# Mutations along a minibinder's interface with an IraD/Gp25-like protein

The starting design is an 87-residue minibinder that lays its first strand alongside a strand of its target, an IraD/Gp25-like domain-containing protein, while its second strand rests against a target helix. Structures and outcomes alike are computed, by comparing predicted interfaces, and none is measured.

Target sequence: MAGLNKHSGHAIDDLAHIQQSVADVLTTPLGSRLMRRDYGSEIPALIDQPLNGATRLRVMAATATALKKWEPRIRAQRVTLEQSQQHGALSVTVEAERIDGPRGQQPVALSIPLRA

Starting binder: DEVAEFLDRLYKKYLKMPNEKPTAYVHGDLIAILASKGDKRYLIIDGEGVNLIVKDGKVILRLGNKKMELKSVKEALKLIAEYVNSQ

Predicted structure:
């Protein structure tokens, strides 16, 4: 038994890669990538101003839209927005199923900071 | 069929919603937002060729370029399922 081979946390690494990808998509302004100008989301522009009830709904919709387009390893099912009372920190919670495994889908929940 | 099941679950949530924070539910191209404030409820569904707004007792549905005001949320959801399944 070689100790480093099959005992690594590859499954954990894959989820971490998905979370990094989700964070990257949601925080990348549309048009900001030269090779992929439609990559990203409307979220950076939406949260650049004070968040009201209508804008909160738009952020939640933009989250679902961007993930459907750019993160095919998950199927988003439920999106909620969390806002800190103290500093206006903002994060989104995405409840999804992973669909990139041979043993079927697994539920995941990702919490992605959008603004500190 | 899967769309119809999603919309049926959504309808049940809409009926039971007591002061729930805004939540988006996603199925395929459909994004459904449920929200309540006090005793008022709101349902918005958006998708390709689909827009539904339920607010203040009004049910306004758009399918493609056809806009309708309906009397029933359940009727609107049925029409959405039929439209999506026909695409």
């Amino acid at each position: 038994m070689a100790g480093l081979n099959k005992h690594s946390g590859h499954a954990i690494d894959d989820l971490a890669h998905i979370q990094q990808s989700v964070a990257d998509v949601l925080t990348t302004p549309l048009g900001s990538r030269l090779m992929r100008r439609d990559y990203g989301s409307e979220i950076p522009a939406l949260i650049d101003q004070p968040l009201n009830g209508a804008t909160r709904l738009r952020v939640m919709a933009a989250t679902a839209t961007a993930l459907k387009k750019w993160e095919p390893r998950i199927r988003a099912q439920r999106v909620t927005l969390e806002q800190s009372q103290q500093h206006g920190a903002l994060s989104v919670t995405v409840e999804a199923e992973r669909i990139d495994g041979p043993r079927g889908q697994q539920p995941v929940a990702l919490s992605i900071p959008l603004r500190a | 069929d899967e769309v119809a099941e999603f919309l049926d679950r959504l309808y049940k949530k809409y009926l039971k919603m007591p002061n729930e924070k805004p939540t988006a539910y996603v199925h395929g191209d459909l994004i459904a937002i449920l929200a309540s404030k006090g005793d008022k409820r709101y349902l918005i569904i958006d998708g390709e060729g689909v827009n539904l707004i339920v607010k203040d007792g009004k049910v306004i549905l758009r399918l493609g370029n056809k806009k309708m005001e309906l009397k029933s949320v359940k009727e609107a959801l049925k029409l959405i399922a039929e439209y999506v399944n026909s695409q």

The strands pair through backbone hydrogen bonds from binder Ala24 and Val26 to target Val79 and Gln77. In the flanking loops, binder Lys21 and Asp29 form salt bridges with target Glu82 and Lys68. Each variant changes one binder residue in the parent sequence, the best design so far, and only improvements are carried forward.

## Pro22Tyr

Pro22, in the loop before the first strand, rests on target Leu57 and Met60. The model suggests that tyrosine here lowers affinity. No reliable bound arrangement emerges, perhaps because the loop needs proline's compact, rigid ring.

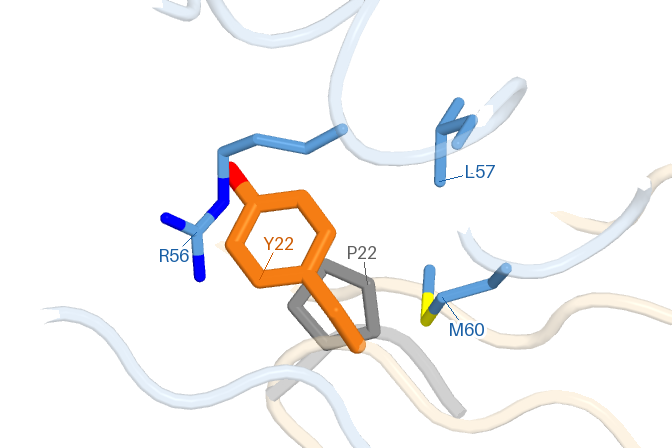
Pro22Tyr, with the old side chain gray, the new one orange, and target Arg56, Leu57 and Met60 blue. Here and below, any dashes link polar atoms that lie close in one sampled model; the text goes by what most predictions agree on, which may be fewer bonds.

## Ala24Met

Ala24 pairs its backbone with target Val79. Set against the parent sequence, the methionine variant is predicted to bind less well. The model cannot place it with confidence; a long side chain may crowd the paired strands.

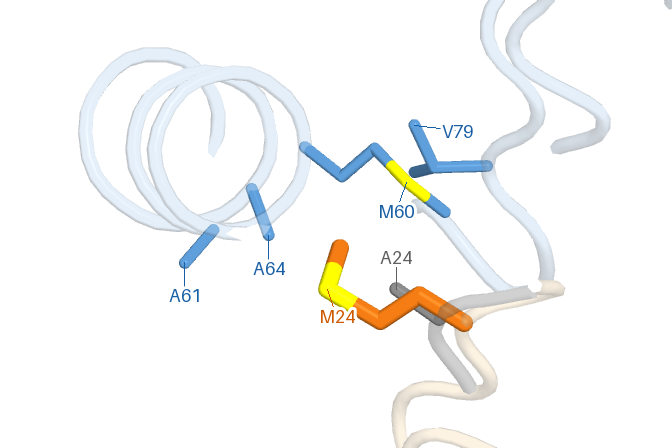
Ala24Met beside target Met60, Ala61, Ala64 and Val79.

## Ile31His

Ile31, on the second strand, lies against target Ala64. With histidine, predicted affinity probably sinks below the parent's. The docking becomes uncertain, and a polar ring plausibly suits this nonpolar patch of helix poorly.

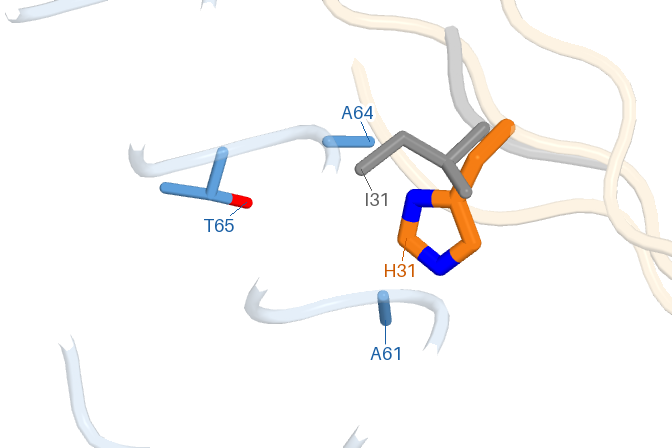
Ile31His with target Ala61, Ala64 and Thr65.

## Tyr42Met

Tyr42, on the third strand, has no consistent contact with the target. The model suggests that methionine raises affinity, and Tyr42Met joins the parent sequence. Met42 reaches target Leu57, probably because a flexible, nonpolar chain can settle where the stiff ring does not.

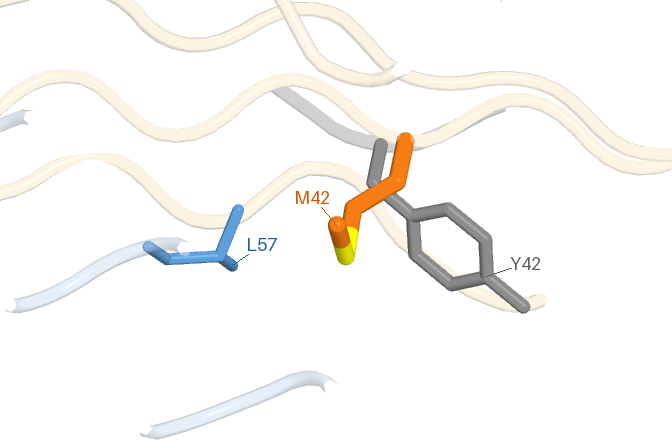
Tyr42Met and target Leu57.

## Tyr25Arg

Tyr25, on the first strand, lies along target Arg78. Compared with the new parent, the arginine variant has weaker computed binding. Arg25 brings a positive charge close to Arg78, likely trading useful packing for repulsion, and binder Lys21 loses touch with target Thr80.

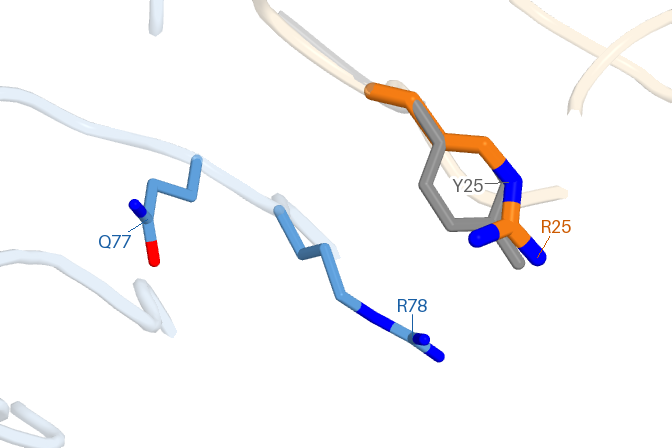
Tyr25Arg beside target Gln77 and Arg78.

## Ile33Val

Ile33, on the second strand, meets target Leu57. The valine variant's modelled affinity probably falls below the parent's. Val33 still meets Leu57, so the contacts do not explain the drop, though the shorter chain may cover the leucine less fully.

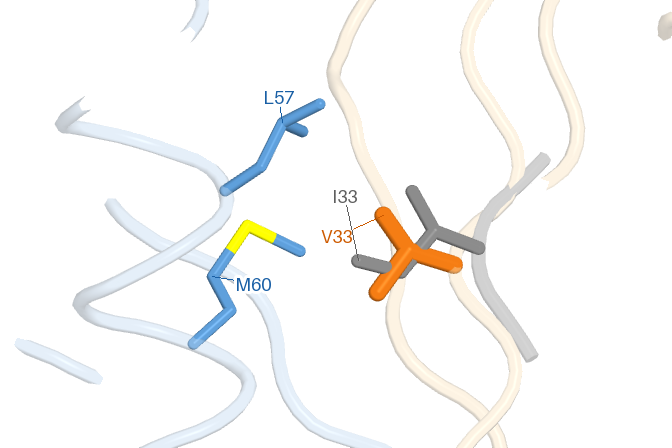
Ile33Val with target Leu57 and Met60.

## Val26Thr

Val26 sits against target Ala76 and Gln77 and shares a backbone hydrogen bond with the latter. The model suggests that threonine leaves affinity far lower, and it finds no dependable binding mode. The two side chains are nearly the same shape, so the likely cost is burying a hydroxyl in place of a methyl.

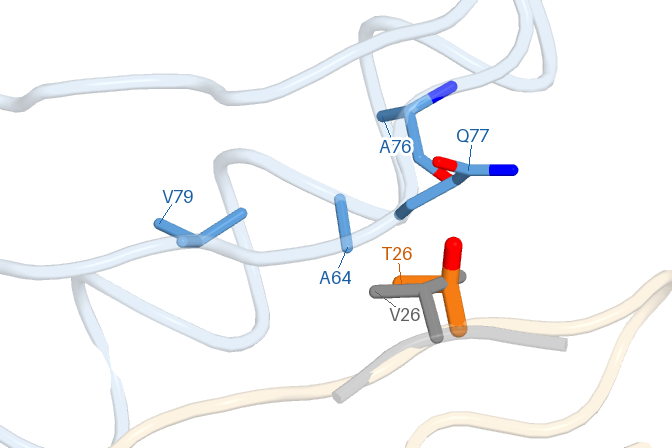
Val26Thr among target Ala64, Ala76, Gln77 and Val79.

## Lys21Leu

Loop residue Lys21 touches target Thr80 and pairs with Glu82. Against the parent, the leucine variant's predicted binding is inferior. Leu21 only grazes target Leu81, and although binder Ala24 gains contact with target Met60, the missing salt bridge probably matters more.

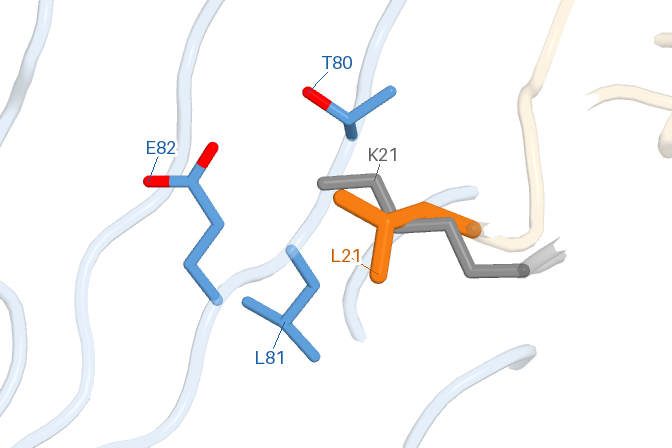
Lys21Leu near target Thr80, Leu81 and Glu82.

## Ile31Leu

In the current parent, Ile31 touches both target Ala61 and Ala64. With leucine, computed affinity probably drops. Leu31 keeps only Ala61, and binder Lys21 leaves target Thr80. Taken with the histidine result, this suggests that the site needs isoleucine's shape as well as its hydrophobicity.

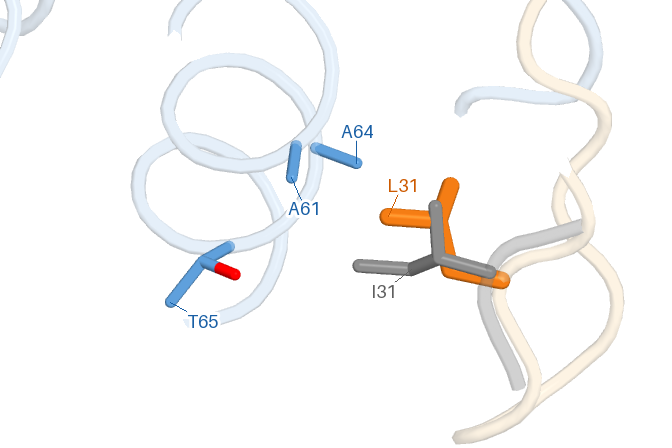
Ile31Leu beside target Ala61, Ala64 and Thr65.

## Val26Phe

Here phenylalanine replaces the first-strand valine that meets target Ala76 and Gln77. The model suggests a large loss of affinity and gives no trustworthy placement. The site appears to tolerate extra bulk as poorly as it does polarity.

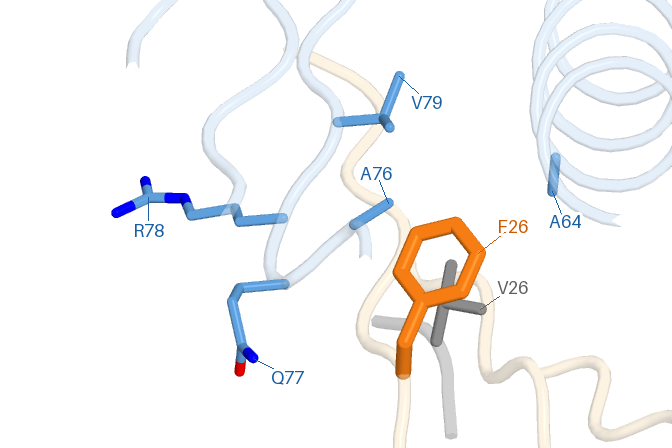
Val26Phe with target Ala64, Ala76, Gln77, Arg78 and Val79.

## Pro22His

Histidine takes the place of the loop proline on target Leu57 and Met60. Set against the parent, this variant is predicted to bind far worse. His22 keeps only Met60, binder Lys21 and Thr23 both lose target Thr80, and the salt bridge to Glu82 breaks. Proline seems to hold its neighbours in position.

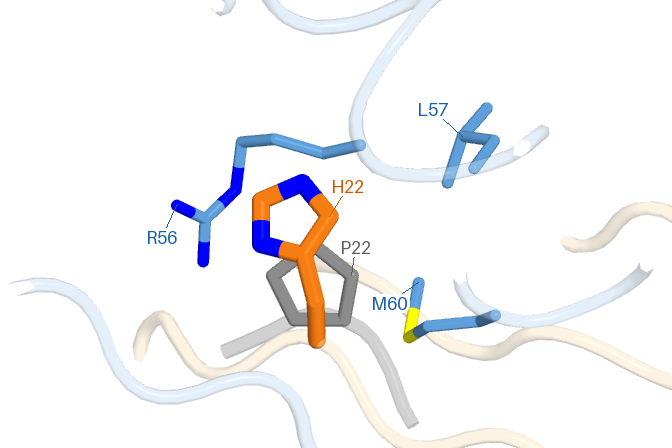
Pro22His near target Arg56, Leu57 and Met60.

## Thr23Val

Thr23, on the first strand, contacts target Arg78 and Thr80. With valine, predicted affinity probably rises above the parent's, and the mutation is kept. Val23 has the same partners, while binder Ala24 gains target Met60 and binder Lys21 loses Thr80. Valine favors strands and is less polar, so it may sit more snugly against the carbon atoms of those partners.

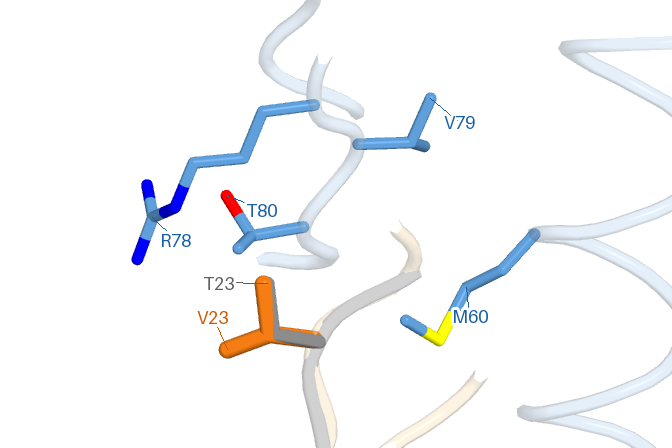
Thr23Val with target Met60, Arg78, Val79 and Thr80.

## Asp46Met

Asp46, on the third strand, makes no lasting contact with the target. The model suggests that methionine leaves affinity higher, so it too enters the parent sequence. Met46 reaches target Ala61, presumably extending the nonpolar cover of the helix in a way a short, charged side chain cannot.

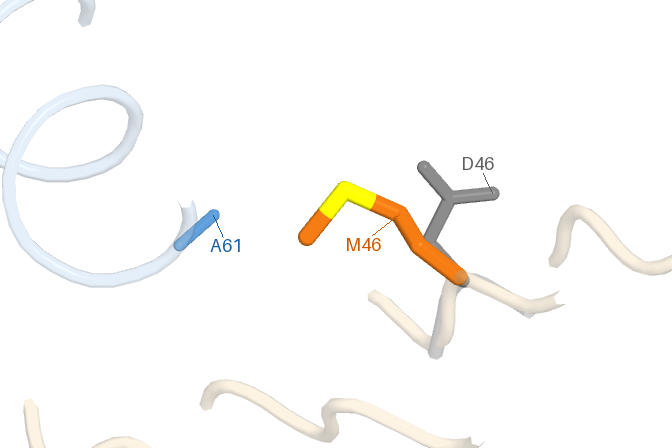
Asp46Met and target Ala61.

## Pro22Ile

Pro22 still rests on target Leu57 and Met60 in the updated parent. By comparison, the isoleucine variant's modelled binding is much poorer. Ile22 keeps both contacts and adds target Arg56, but binder Lys21 now lies near the like-charged target Arg78. Nonpolar contact is apparently not enough, which again points to proline's restraint of the backbone.

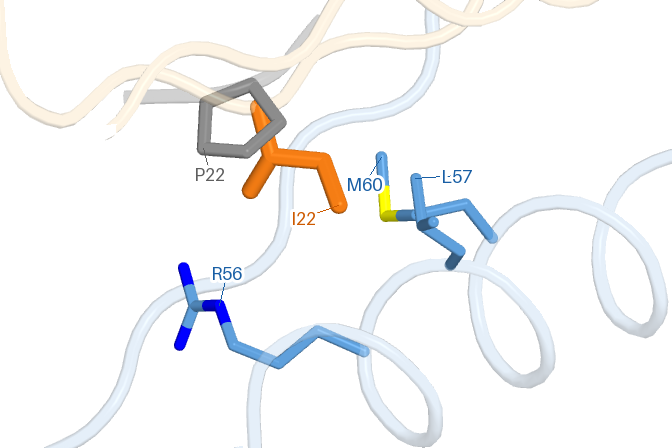
Pro22Ile beside target Arg56, Leu57 and Met60.

## Ile33Ser

Serine replaces the second-strand isoleucine lying on target Leu57. Predicted affinity probably sinks far below the parent's. Ser33 still touches Leu57 and hydrogen-bonds to its backbone, but the surroundings rearrange: binder Met42 meets target Gly53 and Ala54, and binder Ile44 gains Leu57 as Pro22 loses it. As with valine, the likely problem is lost nonpolar bulk.

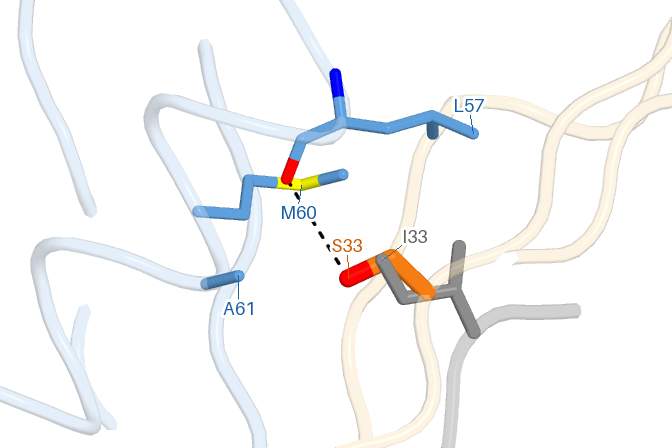
Ile33Ser with target Leu57, Met60 and Ala61.

## Asn19Phe

Asn19 sits in a loop with no persistent target contact. The model suggests that phenylalanine leaves affinity about where it was, and the parent stands. Binder Lys21 regains target Thr80, but Phe19 finds no regular partner, which may be why so little changes.

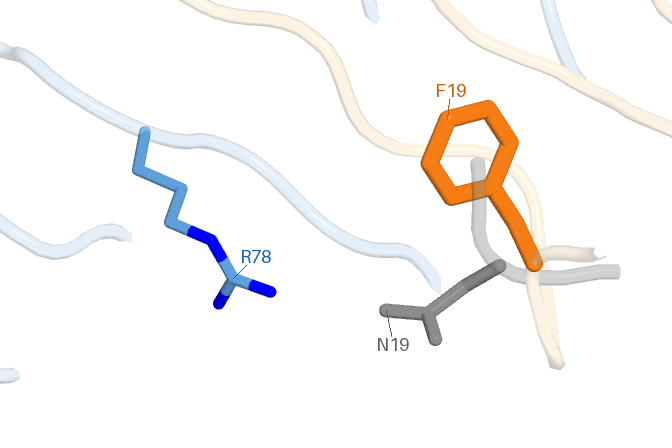
Asn19Phe and target Arg78.

## Ala24Trp

Ala24 now touches target Met60 as well as pairing with Val79. Set against the parent, the tryptophan variant is far inferior in predicted binding. As with methionine, the complex cannot be modelled reliably, suggesting that there is room only for a small side chain.

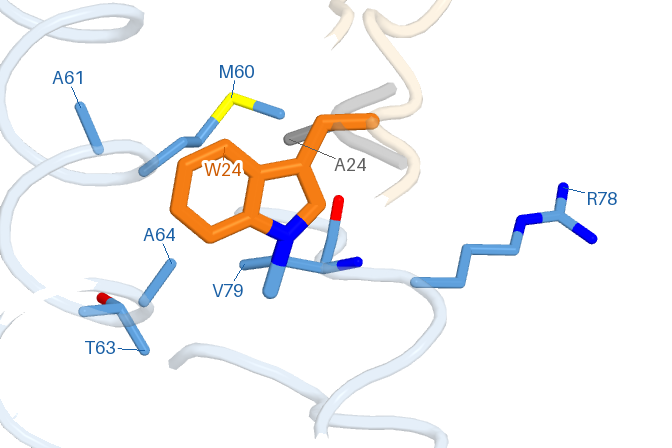
Ala24Trp among target Met60, Ala61, Thr63, Ala64, Arg78 and Val79.

## Tyr25Ala

Alanine removes the first-strand ring that lies along target Arg78. Computed affinity probably falls far below the parent's. Ala25 merely brushes target Gln77, and binder Lys13 ends up near Arg78, positive beside positive. Both mutations at this position suggest that the ring's packing against the arginine matters.

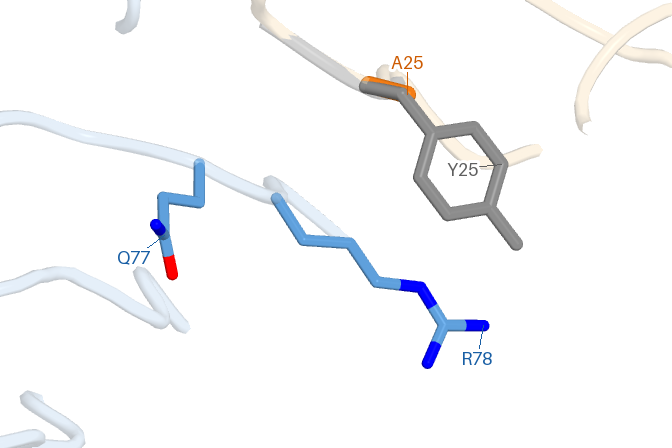
Tyr25Ala beside target Gln77 and Arg78.

## The final design and what the target wants

The best design carries Thr23Val, Tyr42Met and Asp46Met. Its interface is modelled with confidence, and it is predicted to bind far better than the start.

Final binder: DEVAEFLDRLYKKYLKMPNEKPVAYVHGDLIAILASKGDKRMLIIMGEGVNLIVKDGKVILRLGNKKMELKSVKEALKLIAEYVNSQ

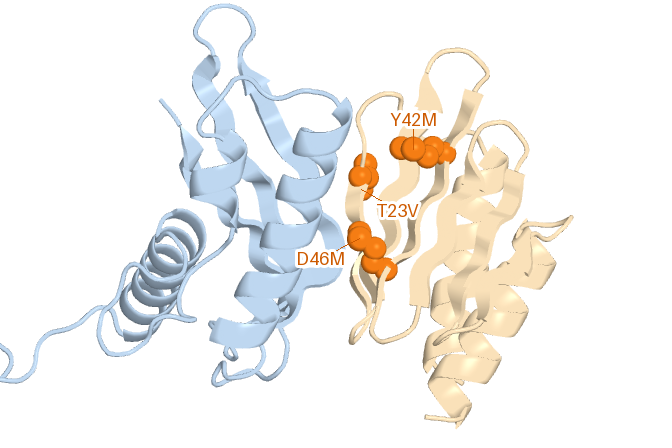
The whole final complex, with the target pale blue, the binder pale orange and the side chains changed by Thr23Val, Tyr42Met and Asp46Met as orange spheres.

The predictions favor a binder strand that pairs with target Gln77 and Val79 and carries closely fitted side chains: valine over threonine at 23, a small alanine at 24, tyrosine at 25 against target Arg78, and a compact, nonpolar valine at 26. Ahead of that strand they favor proline at 22 and a lysine at 21 that can reach target Glu82. Binder Asp29 keeps its salt bridge to target Lys68, although no variant tests it.

Over the helix bearing target Leu57, Ala61 and Ala64, they favor nonpolar side chains: isoleucine at binder positions 31 and 33, and methionine at 42 and 46. Met42's role is less clear, since its contact with Leu57 does not persist in the final model. The changes to avoid, on these predictions, are bulk at 24 or 26, polarity at 26, 31 or 33, different branching at 31, a shorter chain at 33, a positive charge or missing ring at 25, and loss of either Pro22 or the Lys21 salt bridge.